A binder for this site on ATP synthase subunit delta, from an unclassified Acidobacteriota bacterium, faced a mixed chemical problem. The largely helical surface set arginines, lysines and acidic residues close beside nonpolar side chains, so that any greasy surface had to be covered with charged groups nearby. All structures and binding changes described here came from computational prediction, and none was measured at the bench.

Target sequence: MTSHTAATRYARALFDVALKESDVRQAGRDLAAFAALVAGNDGLWRVLTNPAVPAPRKQKVIEALLAQAGTIPPVLAKLLVLLASRDRLVLLPELAKAYETRVMQHENVVRAEVVTAVPLPADRVGALTAGLSRATGRQVQLEARIDPSIIGGAVTRVGSTVYDGSIATQLKKIKEQLATTD

Starting design, a 73-residue helical minibinder: SEEERRRERREELSYDIEQTETYIALLAPYIQQLINSPEGGDKKTKKKIKKLKKDLKAAKKKLKKLVKEYNNV

Each mutant was compared with the template, the best design up to that point. Every edit refers to a binder residue.

Ala25→Arg altered a residue in the binder's first helix that only grazed target Lys78 and Leu82. Should this edit be made, recognition of the target was predicted to deteriorate sharply, and the template was kept. The mutant could not be placed reliably on the target. A long cationic side chain probably fitted poorly so near target Lys78 and Arg86.

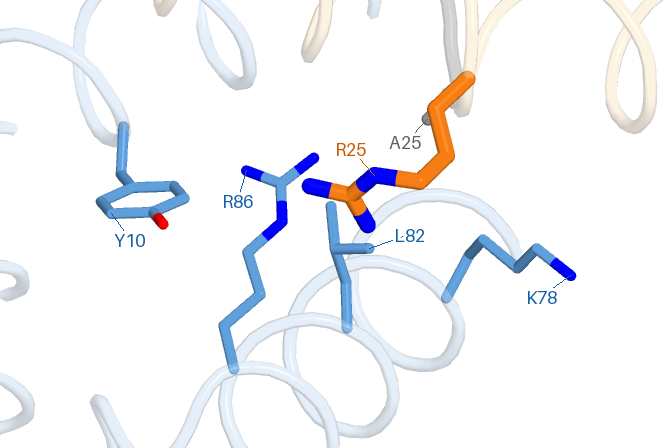
Ala25→Arg overlaid on the template's pose near target Tyr10, Lys78, Leu82 and Arg86, with the old side chain gray, the new one orange and target residues blue. Here and below, any dashes link polar atoms that lie close in one sampled model; some don't hold up in repeat predictions, and the text doesn't count them.

Thr22→Tyr replaced a first-helix residue that lay against target Tyr10 and Ala13 and hydrogen-bonded to Arg86. Adding this edit was expected to make binding much weaker, so it was dropped. No dependable binding arrangement emerged. The ring was presumably too large for the space around the threonine, whose hydroxyl was also removed.

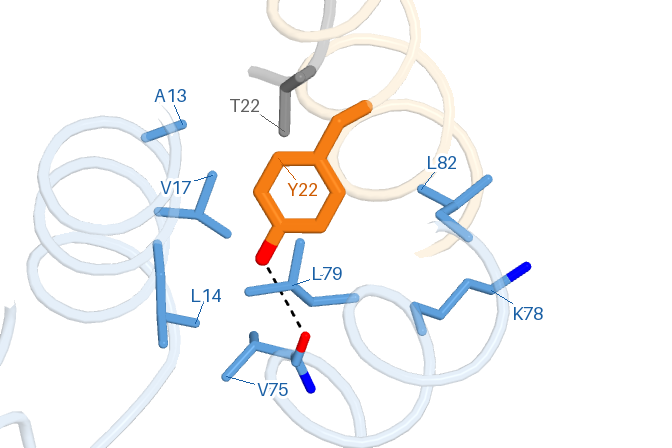
Thr22→Tyr with target Ala13, Leu14, Val17, Leu79 and Leu82.

Thr22→Trp exchanged the same threonine, with its contacts to target Tyr10, Ala13 and Arg86, for an indole. This variant was annotated as strongly affinity-lowering in the prediction and was discarded. Its placement was again uncertain. Taken together, the two aromatic mutants suggested that the helices met too closely here to admit a ring.

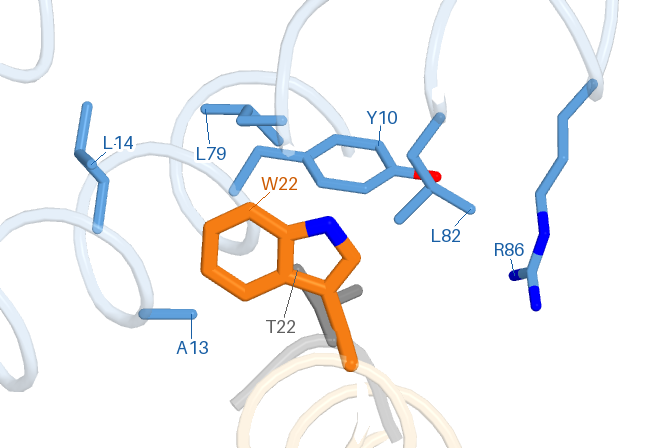
Thr22→Trp with target Tyr10, Ala13, Leu14, Leu82 and Arg86.

Glu18→Lys reversed the charge of a first-helix residue that touched target Arg9 and Tyr10, hydrogen-bonded to the tyrosine, and formed salt bridges with Arg9 and Arg88. Following the edit, modelled binding was greatly reduced, and the template stood. The complex could not be modelled with confidence. Repulsion between the new lysine and the surrounding target arginines was a likely cause.

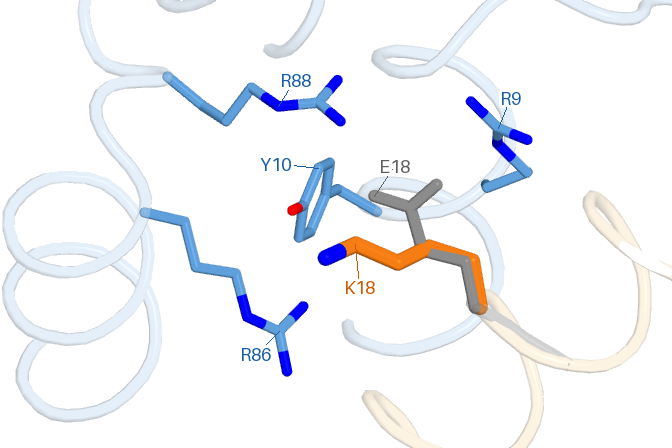
Glu18→Lys overlaid on the template's pose beside target Arg9, Tyr10, Arg86 and Arg88.

Tyr23→Gln removed a first-helix ring that rested on target Asp16, Val17 and Lys20 and hydrogen-bonded to that lysine. With this edit, recognition was predicted to deteriorate severely, and the tyrosine was retained. No trustworthy pose was obtained. Glutamine could still offer hydrogen bonds, so the more probable deficit was the broad aromatic face that had covered the valine and the lysine's hydrocarbon stem.

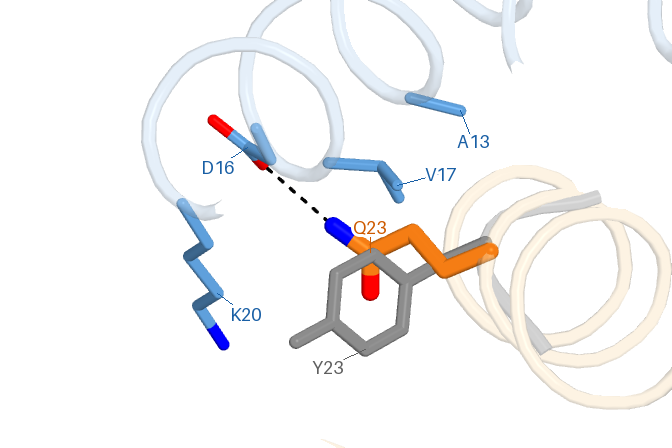
Tyr23→Gln with target Ala13, Asp16, Val17 and Lys20.

Gln19→Glu changed a first-helix amide that lay along target Arg9 and Arg12. Adding this edit was expected to make binding tighter, and the mutant became the template. The glutamate kept both contacts and formed salt bridges with both arginines. Because the two side chains are nearly identical in shape, the gain most likely came from charge pairing, which apparently outweighed the proximity of the target's own acidic Asp16.

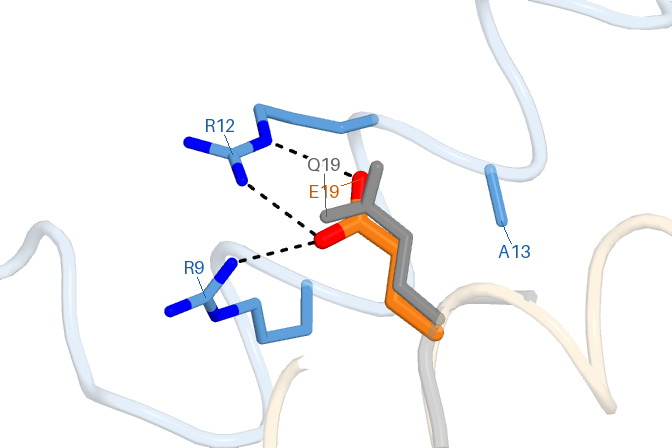
Gln19→Glu with target Arg9, Arg12 and Ala13.

Glu12→Pro affected a first-helix position with no persistent target contact. The variant was annotated as essentially affinity-preserving in the prediction and was not adopted. The proline also stayed clear of the target, although binder Tyr15 gained a contact with target Thr5. Proline usually disrupts helices, but this one may have been far enough from the main contacts to matter little.

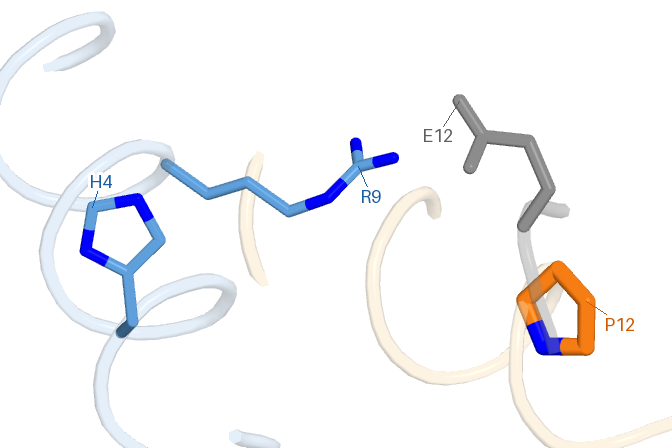
Glu12→Pro with target His4 and Arg9.

Asp55→Ala removed a carboxylate in the binder's second helix that formed a salt bridge with target Lys20. Following the edit, computed binding was practically unaltered, and the template was kept. The alanine made no lasting target contact. The bridge probably contributed little, as is common for ion pairs at the edge of an interface, where water competes for both charges.

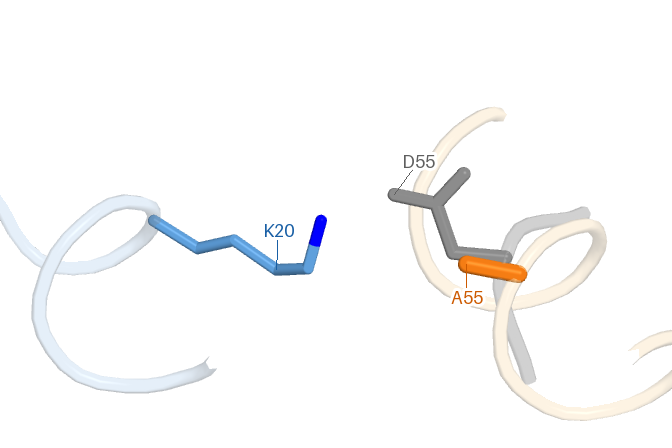
Asp55→Ala with target Lys20.

Lys48→Asn shortened a second-helix residue that hydrogen-bonded to the backbone of target Lys20. Should this edit be made, recognition was predicted to continue about as before, so it was not carried forward. The asparagine no longer engaged the target steadily. A bond made from the tip of a flexible lysine seemed to be dispensable.

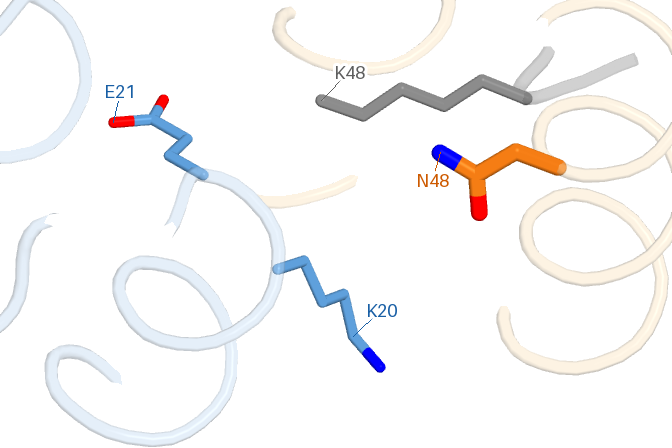
Lys48→Asn with target Lys20 and Glu21.

Leu26→Ile rearranged a first-helix side chain nestled among target Leu14, Val17, Val75, Lys78 and Leu79. Adding this edit was expected to make binding weaker, and the leucine stayed. Isoleucine touched the same residues, while binder Ala25, Leu27 and Tyr30 gained contacts with target Leu82, Val17 and Val75, respectively. The contacts alone did not explain the decline. Branching next to the backbone may have fitted the pocket, or the helix, less well.

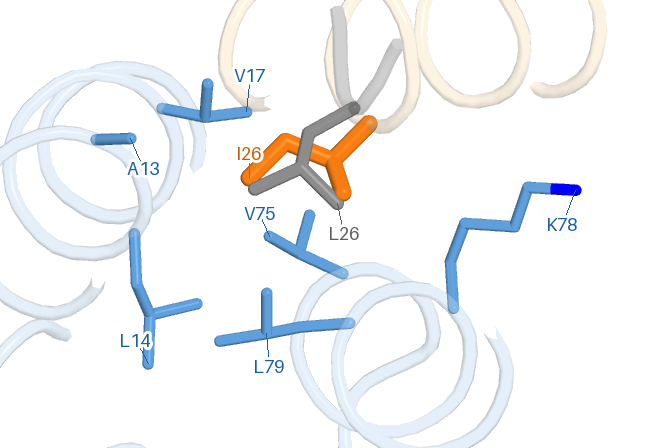
Leu26→Ile with target Leu14, Val17, Val75, Lys78 and Leu79.

Leu26→Val put a smaller branched residue into that same pocket of target Leu14, Val17, Val75, Lys78 and Leu79. The prediction marked this variant as strongly affinity-lowering, and it was set aside. Valine kept target Val17, Val75 and Leu79 but lost Leu14 and Lys78. Binder Asp16 and Glu19 lost their salt bridges to target Arg9, while binder Glu18 gained one, and binder Ala25 and Leu27 picked up contacts with target Leu82 and Val17. Valine probably combined isoleucine's awkward branching with insufficient reach, letting the helix shift.

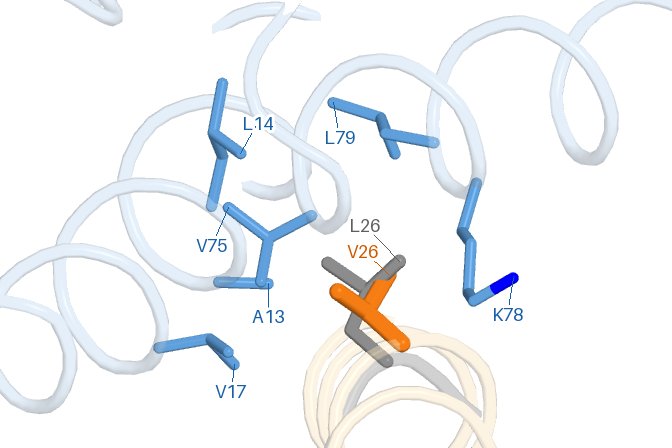
Leu26→Val with target Leu14, Val17, Val75, Lys78 and Leu79.

Gln33→Met changed a first-helix residue that had rested against target Pro74. Following the edit, modelled binding was much the same, and the template stood. Methionine touched the same proline. This contact was perhaps too peripheral for added hydrophobicity to pay.

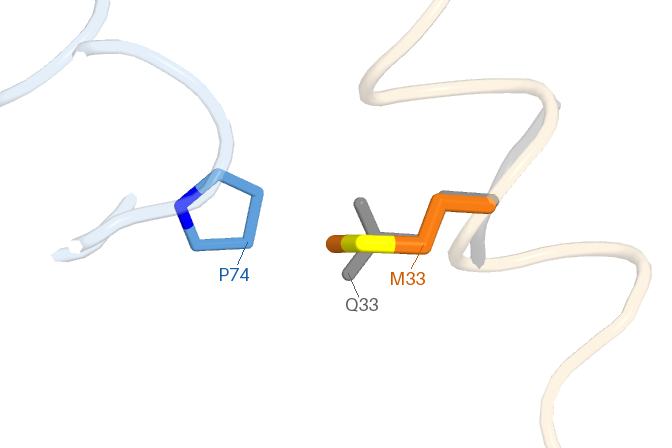
Gln33→Met with target Pro74.

Glu19→Met substituted an uncharged side chain of similar length for the glutamate paired with target Arg9 and Arg12. With this edit, recognition was predicted to deteriorate greatly, and the glutamate was retained. Methionine touched only Arg12 and could form no salt bridge. Length alone appeared insufficient beside these arginines.

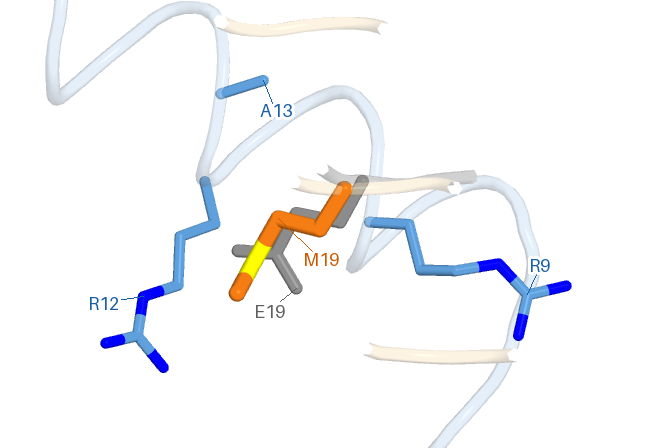
Glu19→Met with target Arg9, Arg12 and Ala13.

Glu19→Asp shortened the same glutamate, bridged to target Arg9 and Arg12, by one methylene. Adding this edit was expected to make binding far weaker, so it was dropped. Aspartate merely brushed target Arg9, Arg12 and Ala13, and the salt bridges disappeared. The comparison with glutamine, methionine and aspartate implied that glutamate's advantage lay in having both the charge and the reach to deliver it.

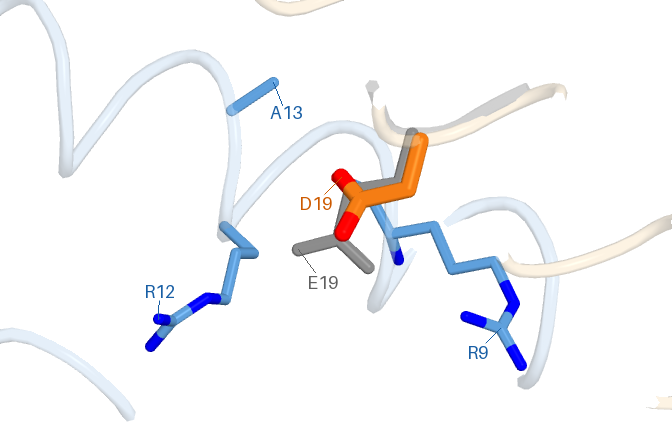
Glu19→Asp with target Arg9, Arg12 and Ala13.

Glu18→Ser trimmed a residue that, in the current template, leaned on and hydrogen-bonded to target Tyr10 and formed a salt bridge with Arg88. The variant was annotated as roughly affinity-preserving in the prediction and was not adopted. Serine made only glancing contact with target Tyr10 and Arg86, and binder Tyr15 gained a contact with target Thr5. This suggested that the earlier lysine had suffered mainly from its positive charge, although that mutant also lacked Glu19, which may have compensated here.

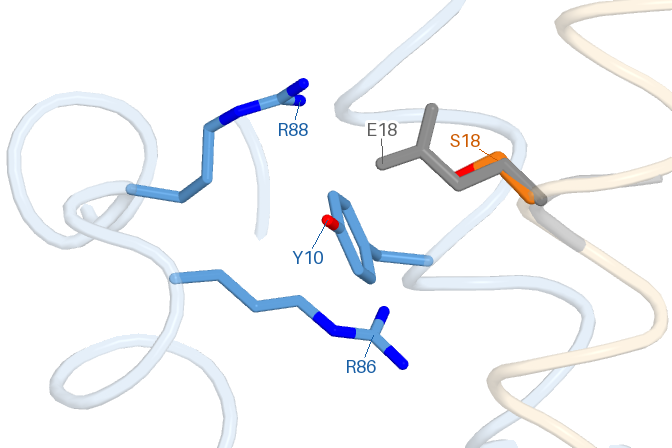
Glu18→Ser with target Tyr10, Arg86 and Arg88.

Tyr15→Leu replaced a first-helix ring that lay against target His4, Ala6 and Arg9. Following the edit, modelled binding was enhanced, and the mutant became the template, with Glu19 retained. Leucine touched the same residues, so the contacts gave no direct explanation. A more compact side chain with a strong preference for helices may have settled more easily against the start of the target's helix.

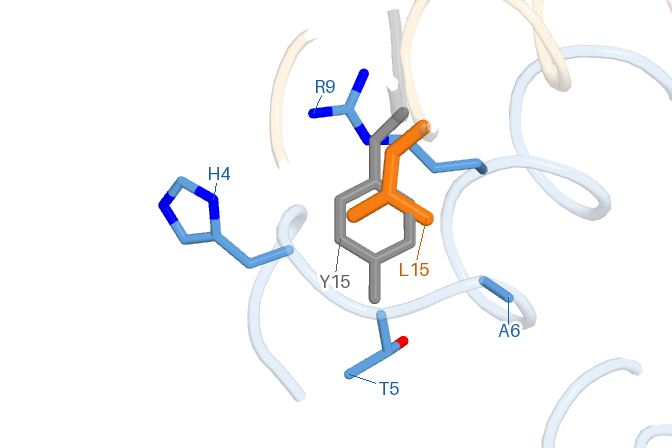
Tyr15→Leu with target His4, Thr5, Ala6 and Arg9.

Lys43→Pro altered a residue near the start of the second helix that had no consistent target contact. Should this edit be made, recognition was predicted to continue largely unchanged, and the template was kept. The proline likewise lay away from the target. Its position probably explained the tolerance, since a helix's first turn does not need the backbone NH that proline lacks.

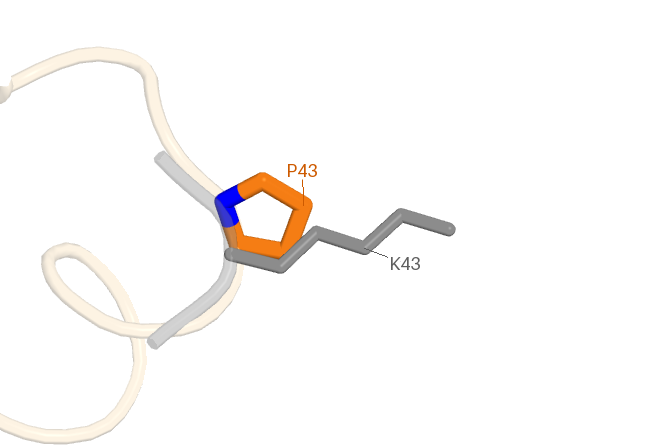
Lys43→Pro, with no target residue near enough to be drawn.

The best design overall carried Tyr15→Leu + Gln19→Glu. It was predicted to bind far better than the starting design, and its interface was modelled with confidence.

Final design: SEEERRRERREELSLDIEETETYIALLAPYIQQLINSPEGGDKKTKKKIKKLKKDLKAAKKKLKKLVKEYNNV

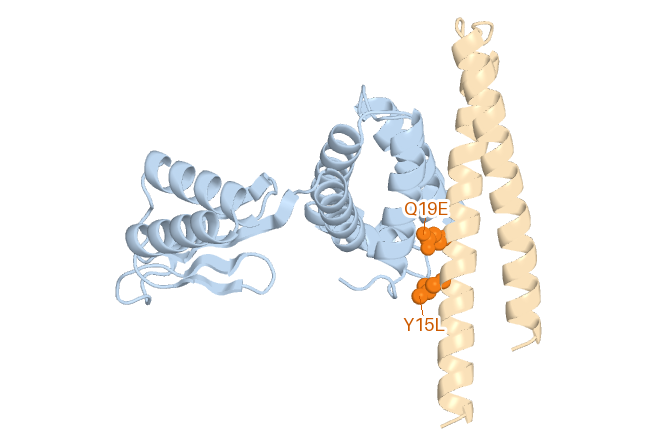
The final complex, with the target pale blue, the binder pale orange, and the side chains of Tyr15→Leu + Gln19→Glu as orange spheres.

The predictions favored an interface carried by one face of the binder's first helix. At its nonpolar center, they favored leucine at binder position 26, in the pocket around target Leu14, Val17, Val75 and Leu79, and tyrosine at 23, across target Val17 and Lys20. The small threonine at 22 and alanine at 25 suited the close approach to target Ala13 and Leu82. Toward the basic end of the site, the preferred residues were glutamate at binder position 19, long enough to pair with target Arg9 and Arg12, and leucine at 15, against target His4, Ala6 and Arg9.

Binder positions 12, 33, 43, 48 and 55 each tolerated the single edit tried, and position 18 accepted serine once Glu19 was present, so a visible salt bridge or hydrogen bond was not always a needed one. The predictions argued against lysine at binder position 18, arginine at 25, aromatic rings at 22, glutamine in place of the ring at 23, β-branched residues at 26, and a shortened or uncharged side chain at 19.